A leucine on one helix of the DRTGG domain-containing protein from an Erysipelotrichaceae bacterium sits among the aromatic side chains of our starting antibody Fv. Nearby, this target displays a run of glutamates. All structures and outcomes here are computed, from comparisons of predicted interfaces, rather than measured.

The target: MKISELIEKTGFSLATRNLETEAEVTGVYCGDLLSWVMGRGEPGQAWITVQVHNNVIAVALLREFSCVIIADGAMVSEDLIQKAEEEQLVLIESKLPVYETAQKLNALGL

The starting design: VH: EVQLQQSGADLVKPGASVKLSCTASGFTDDDYFLHWVKQRPEQGLEWIGRIYMEMAFIKYDPKFQGKATITTDTSSNTAYLQLSSLTSEDTAVYYCASFNFWSKTYEDYWGQGTSVTVSS VL: DIQMTQSPASLSASVGETVTITCRASGNIYKKLAWYQQKQGKSPQLLVYSASNLEDGVPSRFSGSGSGTQYSLKINSLQPEDFGSYYCQHVRISTTTFGGGTKLEIK

Here is the predicted structure of the unmutated complex.
Amino acid sequence: MKISELIEKTGFSLATRNLETEAEVTGVYCGDLLSWVMGRGEPGQAWITVQVHNNVIAVALLREFSCVIIADGAMVSEDLIQKAEEEQLVLIESKLPVYETAQKLNALGL
Amino acid sequence: EVQLQQSGADLVKPGASVKLSCTASGFTDDDYFLHWVKQRPEQGLEWIGRIYMEMAFIKYDPKFQGKATITTDTSSNTAYLQLSSLTSEDTAVYYCASFNFWSKTYEDYWGQGTSVTVSS
Amino acid sequence: DIQMTQSPASLSASVGETVTITCRASGNIYKKLAWYQQKQGKSPQLLVYSASNLEDGVPSRFSGSGSGTQYSLKINSLQPEDFGSYYCQHVRISTTTFGGGTKLEIK
């Protein structure tokens, strides 16, 4: 499933509006403990987290996630968006809590 | 101060393998990348790949997959570049480098380069 | 991945001339571009970072400019020590891409 289809079907907001959204999403990883995410995340996954630190970008690039979904309405700063766009990392925002965000992706077959 | 010290020059036969080393000093922790860069005689710089030292996460340019193998010794701040099935196309200077993009100031560190000559 | 196209590949110029070297990126690189000088037998030396910031100790006759996909290095009033090779570099947090290089030779 392409990121663009995920956004359309979930109604989540694209934060990195200057990036293309044609990469494939092959699974989902949920977690906020960065050391655990570094050990367990897999390439192509969409990463659901409430973390909004710049380290989110480094972790996502190192694990080769397809996108990051910031859940629970956590505030995504303009600086984080700019840094993500510079690194070509797609950021998406969900106002839903983590479990409900994951449920929406699961309903799409992820 | 950060320093990258590379292993000495190698003269090797076609079909053999060679393993180059780059030892880093002066970093305060393992949260950094070591990159490998190839430069053939009278040619440009080619990025081979890198290793994230803290977790040993490795990424290659697709052009070097199967040719290059990057590894680390976790106890010695050393990264290795192994080149396999050597041909004349592998004759080059190989640099290790580190680029500190996220440190609020752009910092670059280069090793002195290691010359590899593939000769029959 | 972003491709970097550097031009010209070689350039002949006389001492005192002004030259410009260009790099074009296949997509927006947000000024994450460095310029290097390399002398024969030496490691590359940083000249410019973040597209336009001059590294400490680099002569003011060097200047970088550009944004989006188009970037330039300008060398005013060439000096004998300026002949050598020049490279642009797109810098990302965990990867990098070099331009093809420009060999600047004395005419």

Binder residues carry HC or LC for heavy or light chain, numbered sequentially along each; unmarked residues are the target's. Each variant is built on the parent, the best design so far, and its mutations carry forward only if it improves on that parent.

What do you predict for HC aspartate 30 to leucine, phenylalanine 57 to leucine, phenylalanine 101 to leucine and tyrosine 106 to glycine? Only HC Phe57 has steady contacts, with Leu62 and Arg63. Expect much weaker engagement. No reliable pose emerges; losing several rings may undermine the loops.

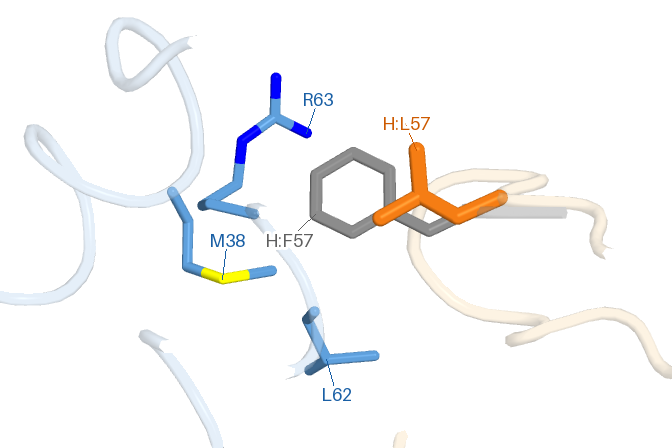
HC phenylalanine 57 to leucine, old side chain gray and new orange, with target Met38, Leu62 and Arg63 in blue. Only one of the repeated predictions is pictured each time, with dashes for its possible hydrogen bonds; the text goes by what most predictions agree on, which may be fewer bonds.

Do HC phenylalanine 33 to methionine and LC isoleucine 93 to proline loosen the hold? HC Phe33 rests on Leu62; LC Ile93 meets Ala58, Leu61 and Glu87, its backbone hydrogen-bonding to Glu87. Yes, the predicted hold is greatly reduced. Placement is uncertain, but proline lacks an amide hydrogen and may forfeit that bond.

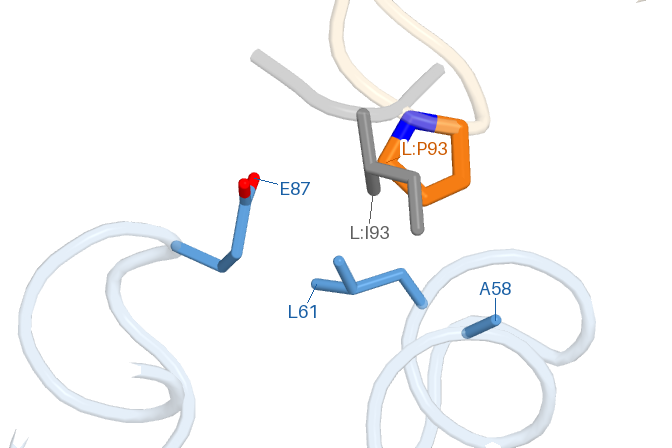
LC isoleucine 93 to proline, beside Ala58, Leu61 and Glu87.

Would HC methionine 55 to tyrosine and glutamate 107 to methionine change binding? The former lies against Met38; the latter has no steady partner. Yes, modelled binding is weaker. The pose is doubtful, though a rigid ring may fit poorly here.

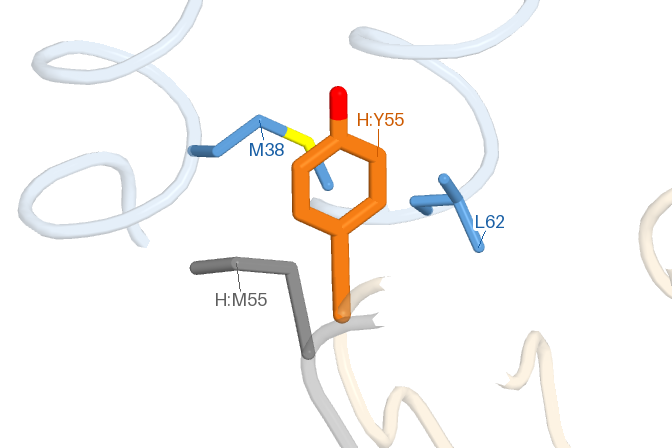
HC methionine 55 to tyrosine, overlaid on the parent's pose near Met38 and Leu62.

Do LC lysine 32 to arginine and arginine 92 to lysine make a better binder? LC Lys32 touches Glu86; LC Arg92 salt-bridges Glu87 and hydrogen-bonds to its backbone. No, a far worse one is predicted. The geometry is unresolved, but charge is conserved, suggesting that side-chain shape matters.

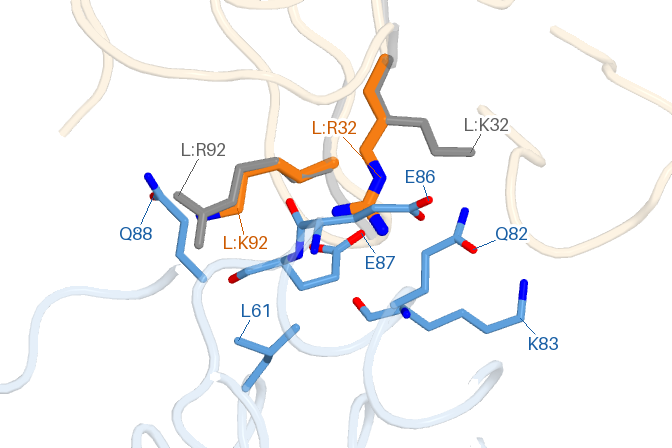
LC lysine 32 to arginine and arginine 92 to lysine, overlaid on the parent's pose near Glu86 and Glu87.

Are HC phenylalanines 33 and 57 to leucine, with LC serine 94 to asparagine, bad news? Both rings contact Leu62, HC Phe57 also Arg63, and the serine nothing consistently. No, good news: predicted binding rises, and this becomes the parent. HC Leu33 only grazes Leu62, HC Leu57 keeps both partners, and LC Ile93 gains Leu62. LC Asn94 hydrogen-bonds to Leu61's backbone, plausibly anchoring its loop.

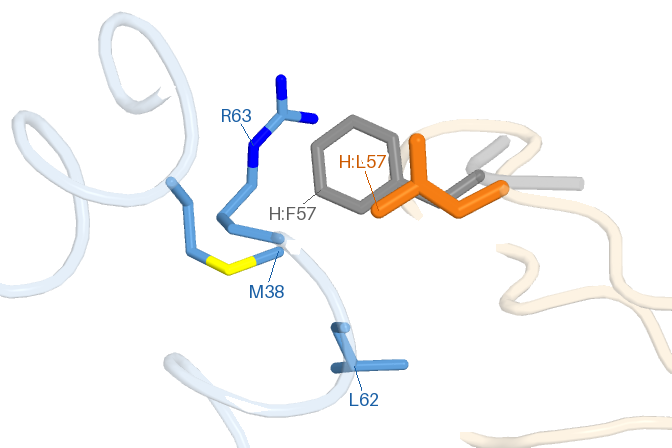
HC phenylalanine 57 to leucine, beside Met38, Leu62 and Arg63.

Should we prioritize HC methionine 55 to arginine and serine 103 to threonine, with LC lysine 32 to arginine and threonine 96 to valine? Only HC Met55, on Met38, and LC Lys32, on Glu86, make steady contact. Yes, computed binding rises, and we keep all four. HC Arg55 retains Met38 and hydrogen-bonds to Ser35's backbone; LC Arg32 salt-bridges Glu86 and Glu87. Arginine's reach and broad charged tip probably help, though neither mutation is isolated.

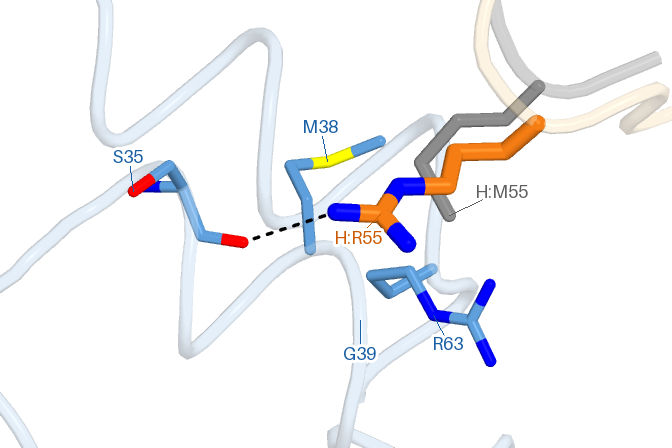
HC methionine 55 to arginine, beside Ser35 and Met38.

What follows from HC leucine 57 to valine, with LC isoleucine 29 to arginine and isoleucine 93 to lysine? HC Leu57 meets Leu62 and Arg63, LC Ile29 nothing steadily, and LC Ile93 Ala58, Leu61, Leu62 and Glu87. Expect far weaker engagement. No convincing pose appears; lysine may bury a charge against nonpolar residues.

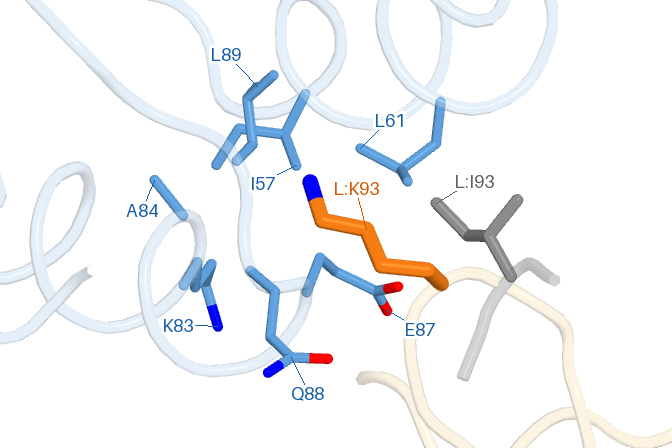
LC isoleucine 93 to lysine, overlaid on the parent's pose near Leu61 and Glu87.

Do HC tyrosine 106 to alanine and LC valine 91 to tyrosine reduce the hold, when neither position steadily touches the target? Yes, the predicted hold drops sharply. The pose is uncertain, and contacts do not explain the loss.

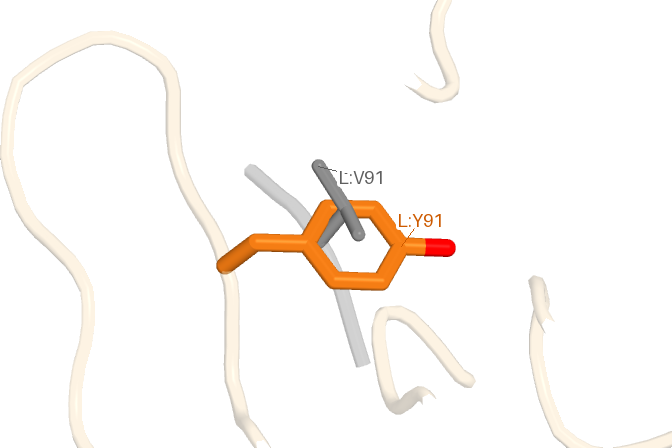
LC valine 91 to tyrosine, with no target residue close enough to draw.

Would LC histidine 90 to aspartate and arginine 92 to tyrosine alter binding? The histidine has no steady partner; the arginine now lies along Glu87 and Gln88, hydrogen-bonding to Gln88 and Glu86's backbone. Yes, modelled binding is much weaker. Without a dependable structure, we can only suspect that a more negative loop suits the glutamates poorly.

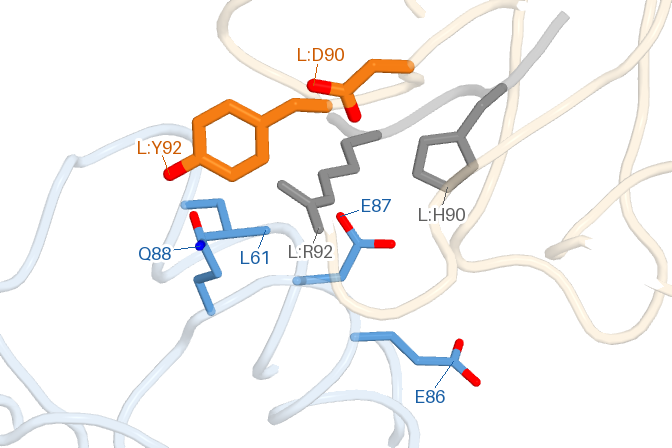
LC histidine 90 to aspartate and arginine 92 to tyrosine, near Glu86, Glu87 and Gln88.

Does changing LC tyrosine 30, arginine 32 and arginine 92 to asparagine improve the binder? They contact Gln82 and Glu86, Glu86 and Glu87, and Glu86 through Gln88, respectively. No, it is predicted to be far worse. Placement is unreliable; short, neutral side chains presumably cannot replace the packing and charge pairing.

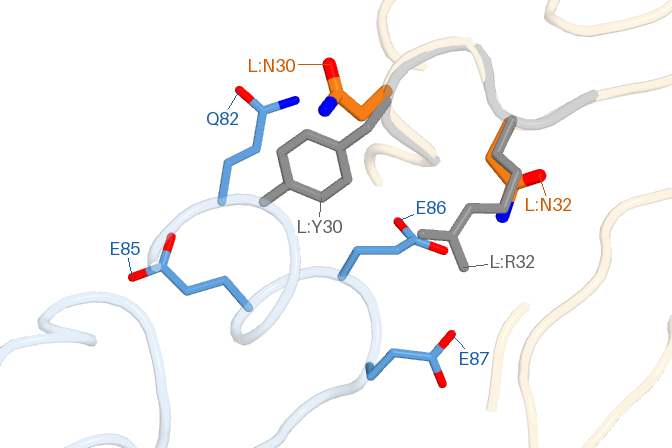
LC tyrosine 30 and arginine 32 to asparagine, overlaid on the parent's pose near Gln82, Glu86 and Glu87.

Is HC arginine 55 to lysine bad news alongside LC tyrosine 30 to glycine, arginine 92 to serine and isoleucine 93 to lysine? HC Arg55 holds Ser35 and Met38; the LC residues cover the Glu86 region and the Leu61 patch. Yes, predicted binding suffers badly. No clear pose remains, perhaps because several anchors go together.

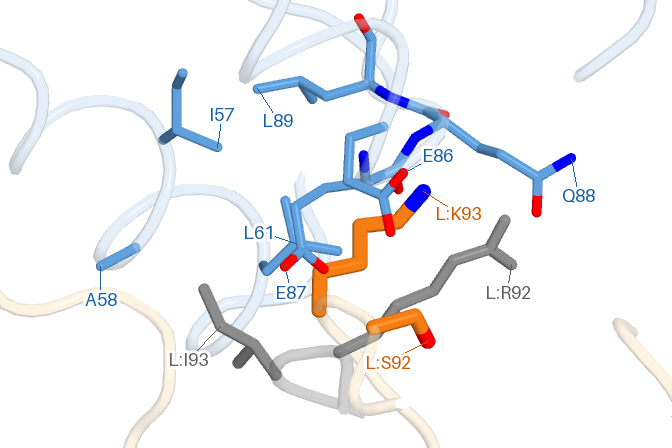
LC arginine 92 to serine and isoleucine 93 to lysine, overlaid on the parent's pose near Leu61 and Glu87.

Should we favor HC leucine 33 to isoleucine, tyrosine 52 to arginine and leucine 57 to phenylalanine, with LC arginine 32 to asparagine? These HC residues border Leu62, the tyrosine also Met38, while LC Arg32 pairs with Glu86 and Glu87. No, computed binding falls steeply. The arrangement is unsettled; lost salt bridges and a charge beside Leu62 could both contribute.

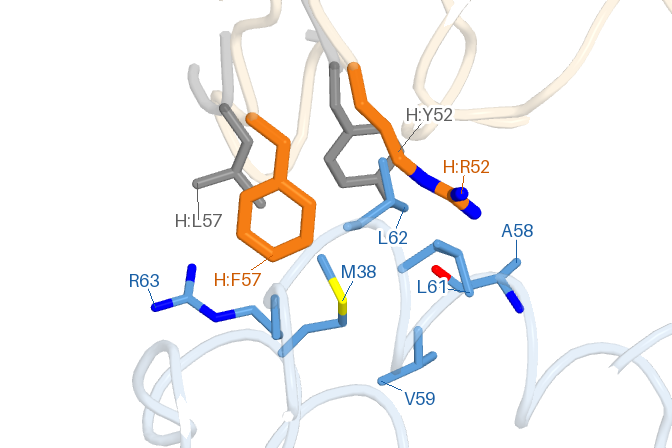
HC tyrosine 52 to arginine and leucine 57 to phenylalanine, overlaid on the parent's pose near Met38, Leu62 and Arg63.

What do you expect from HC tryptophan 102 to lysine and glutamate 107 to phenylalanine? Neither has steady contacts in this parent, though the tryptophan initially met Asn54 and Ile57. Stronger engagement is predicted, making this the parent. HC Lys102 brushes Asn55, HC Phe107 finds no steady partner, and unchanged HC Phe101 settles onto Ala58 and Leu62. The benefit may come indirectly, through loop rearrangement.

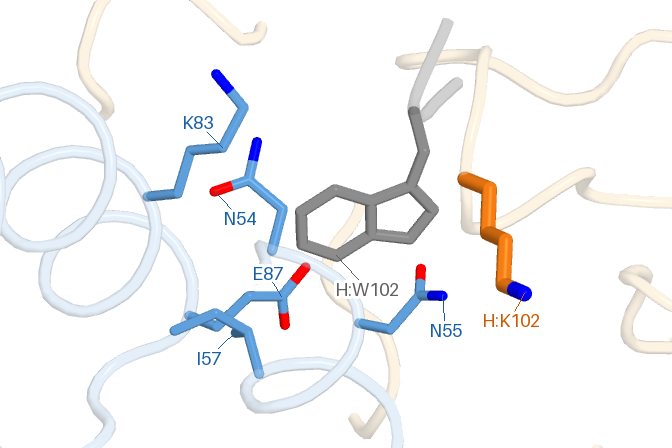
HC tryptophan 102 to lysine, near Asn54, Asn55 and Ile57.

Do HC aspartate 30 to threonine, leucine 34 to isoleucine and tyrosine 106 to glycine, with LC asparagine 53 to serine, weaken the hold? None consistently touches the target. Yes, the modelled hold is reduced. The replacements also lack steady contacts, leaving the loss unexplained.

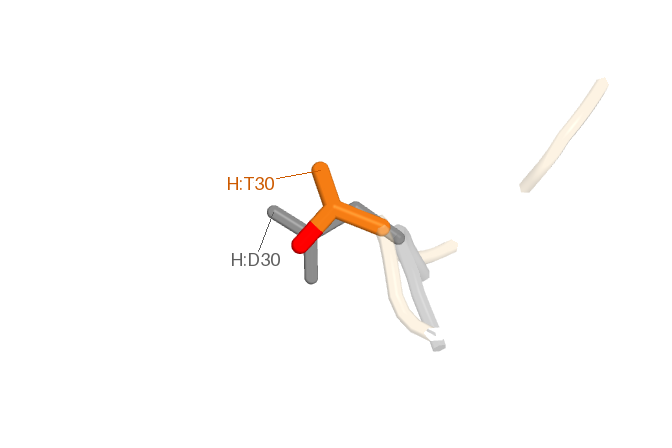
HC aspartate 30 to threonine, with no target residue within drawing range.

Would HC isoleucine 58 to threonine, with LC arginine 32 to lysine and asparagine 94 to serine, affect binding? The originals respectively skim Glu64, bridge Glu86 and Glu87, and bond to Leu61. Yes, predicted binding is far weaker. HC Thr58 still skims Glu64, but LC Lys32 bridges only Glu86, and the bonds from LC positions 92 and 94 to target backbone vanish. Those losses probably outweigh HC Leu33's closer packing against Leu62.

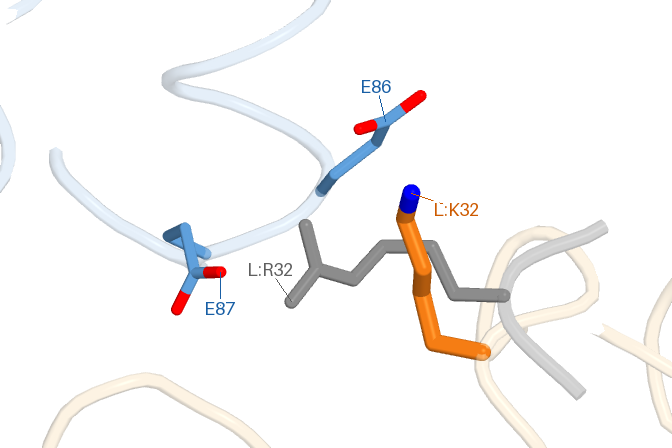
LC arginine 32 to lysine, beside Glu86 and Glu87.

Do those same LC mutations make a better binder with HC aspartate 30 and phenylalanine 101 to leucine? The aspartate lacks steady contacts; the ring covers Ala58 and Leu62. No, a much worse one is predicted. HC Leu101 merely grazes Leu62, LC Lys32 scarcely reaches the glutamates, and both backbone bonds disappear again. That repetition casts suspicion on the shared LC pair.

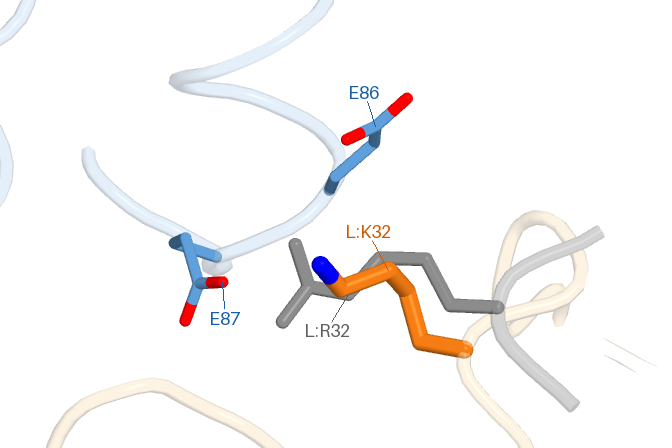
LC arginine 32 to lysine, with Glu86 and Glu87.

Are HC phenylalanine 101 to leucine and LC asparagine 94 to phenylalanine bad news? The ring covers Ala58 and Leu62; the amide bonds to Leu61. Yes, computed binding suffers greatly. The pose cannot be trusted, but phenylalanine's side chain cannot hydrogen-bond as asparagine does, a likely cost.

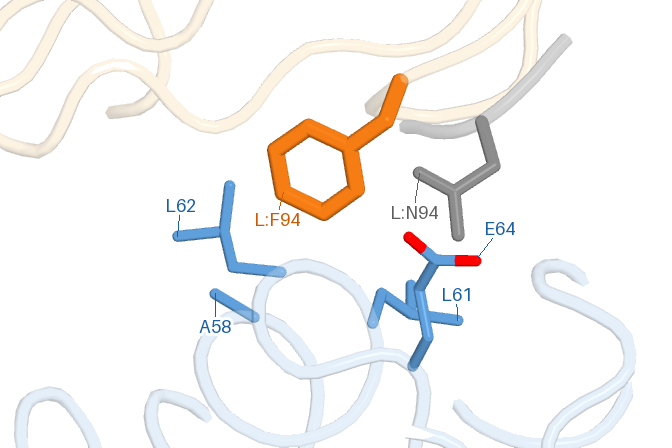
LC asparagine 94 to phenylalanine, near Leu61, Leu62 and Glu64.

The best design is therefore the variant that introduces HC Lys102 and Phe107. It also carries HC Leu33, Arg55, Leu57 and Thr103, and LC Arg32, Asn94 and Val96. Its interface is confidently modelled, and it is predicted to bind far better than the start.

Its sequence: VH: EVQLQQSGADLVKPGASVKLSCTASGFTDDDYLLHWVKQRPEQGLEWIGRIYMERALIKYDPKFQGKATITTDTSSNTAYLQLSSLTSEDTAVYYCASFNFKTKTYFDYWGQGTSVTVSS VL: DIQMTQSPASLSASVGETVTITCRASGNIYKRLAWYQQKQGKSPQLLVYSASNLEDGVPSRFSGSGSGTQYSLKINSLQPEDFGSYYCQHVRINTVTFGGGTKLEIK

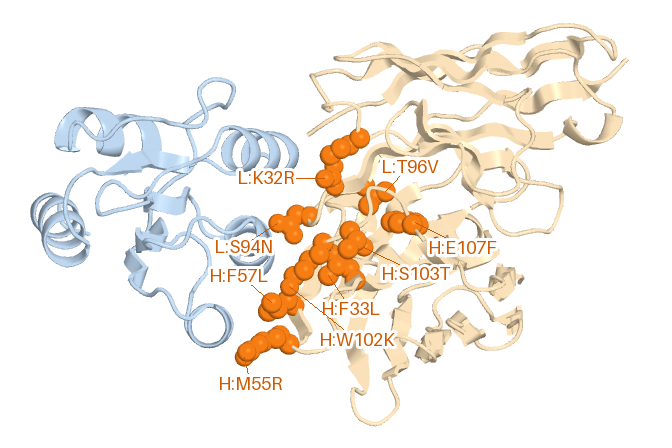
The final complex, target pale blue and binder pale orange, with side chains that differ from the start as orange spheres.

So what does this target want? Over Met38, Ala58, Leu61 and Leu62, the predictions favor aromatic or aliphatic cover from HC Tyr52, Leu57 and Phe101 and LC Ile93. Along Glu85 through Gln88, they favor the ring of LC Tyr30 and arginines at LC 32 and 92, while HC Lys59 pairs with Glu64. They also favor donors to the target's backbone: HC Arg55 at Ser35 and LC Asn94 at Leu61.

They disfavor lysine or proline at LC 93, replacing those LC arginines or LC Asn94, and shrinking HC Phe101 or even HC Tyr106, which makes no steady contact. Because every variant combines mutations, each single-position preference remains an inference.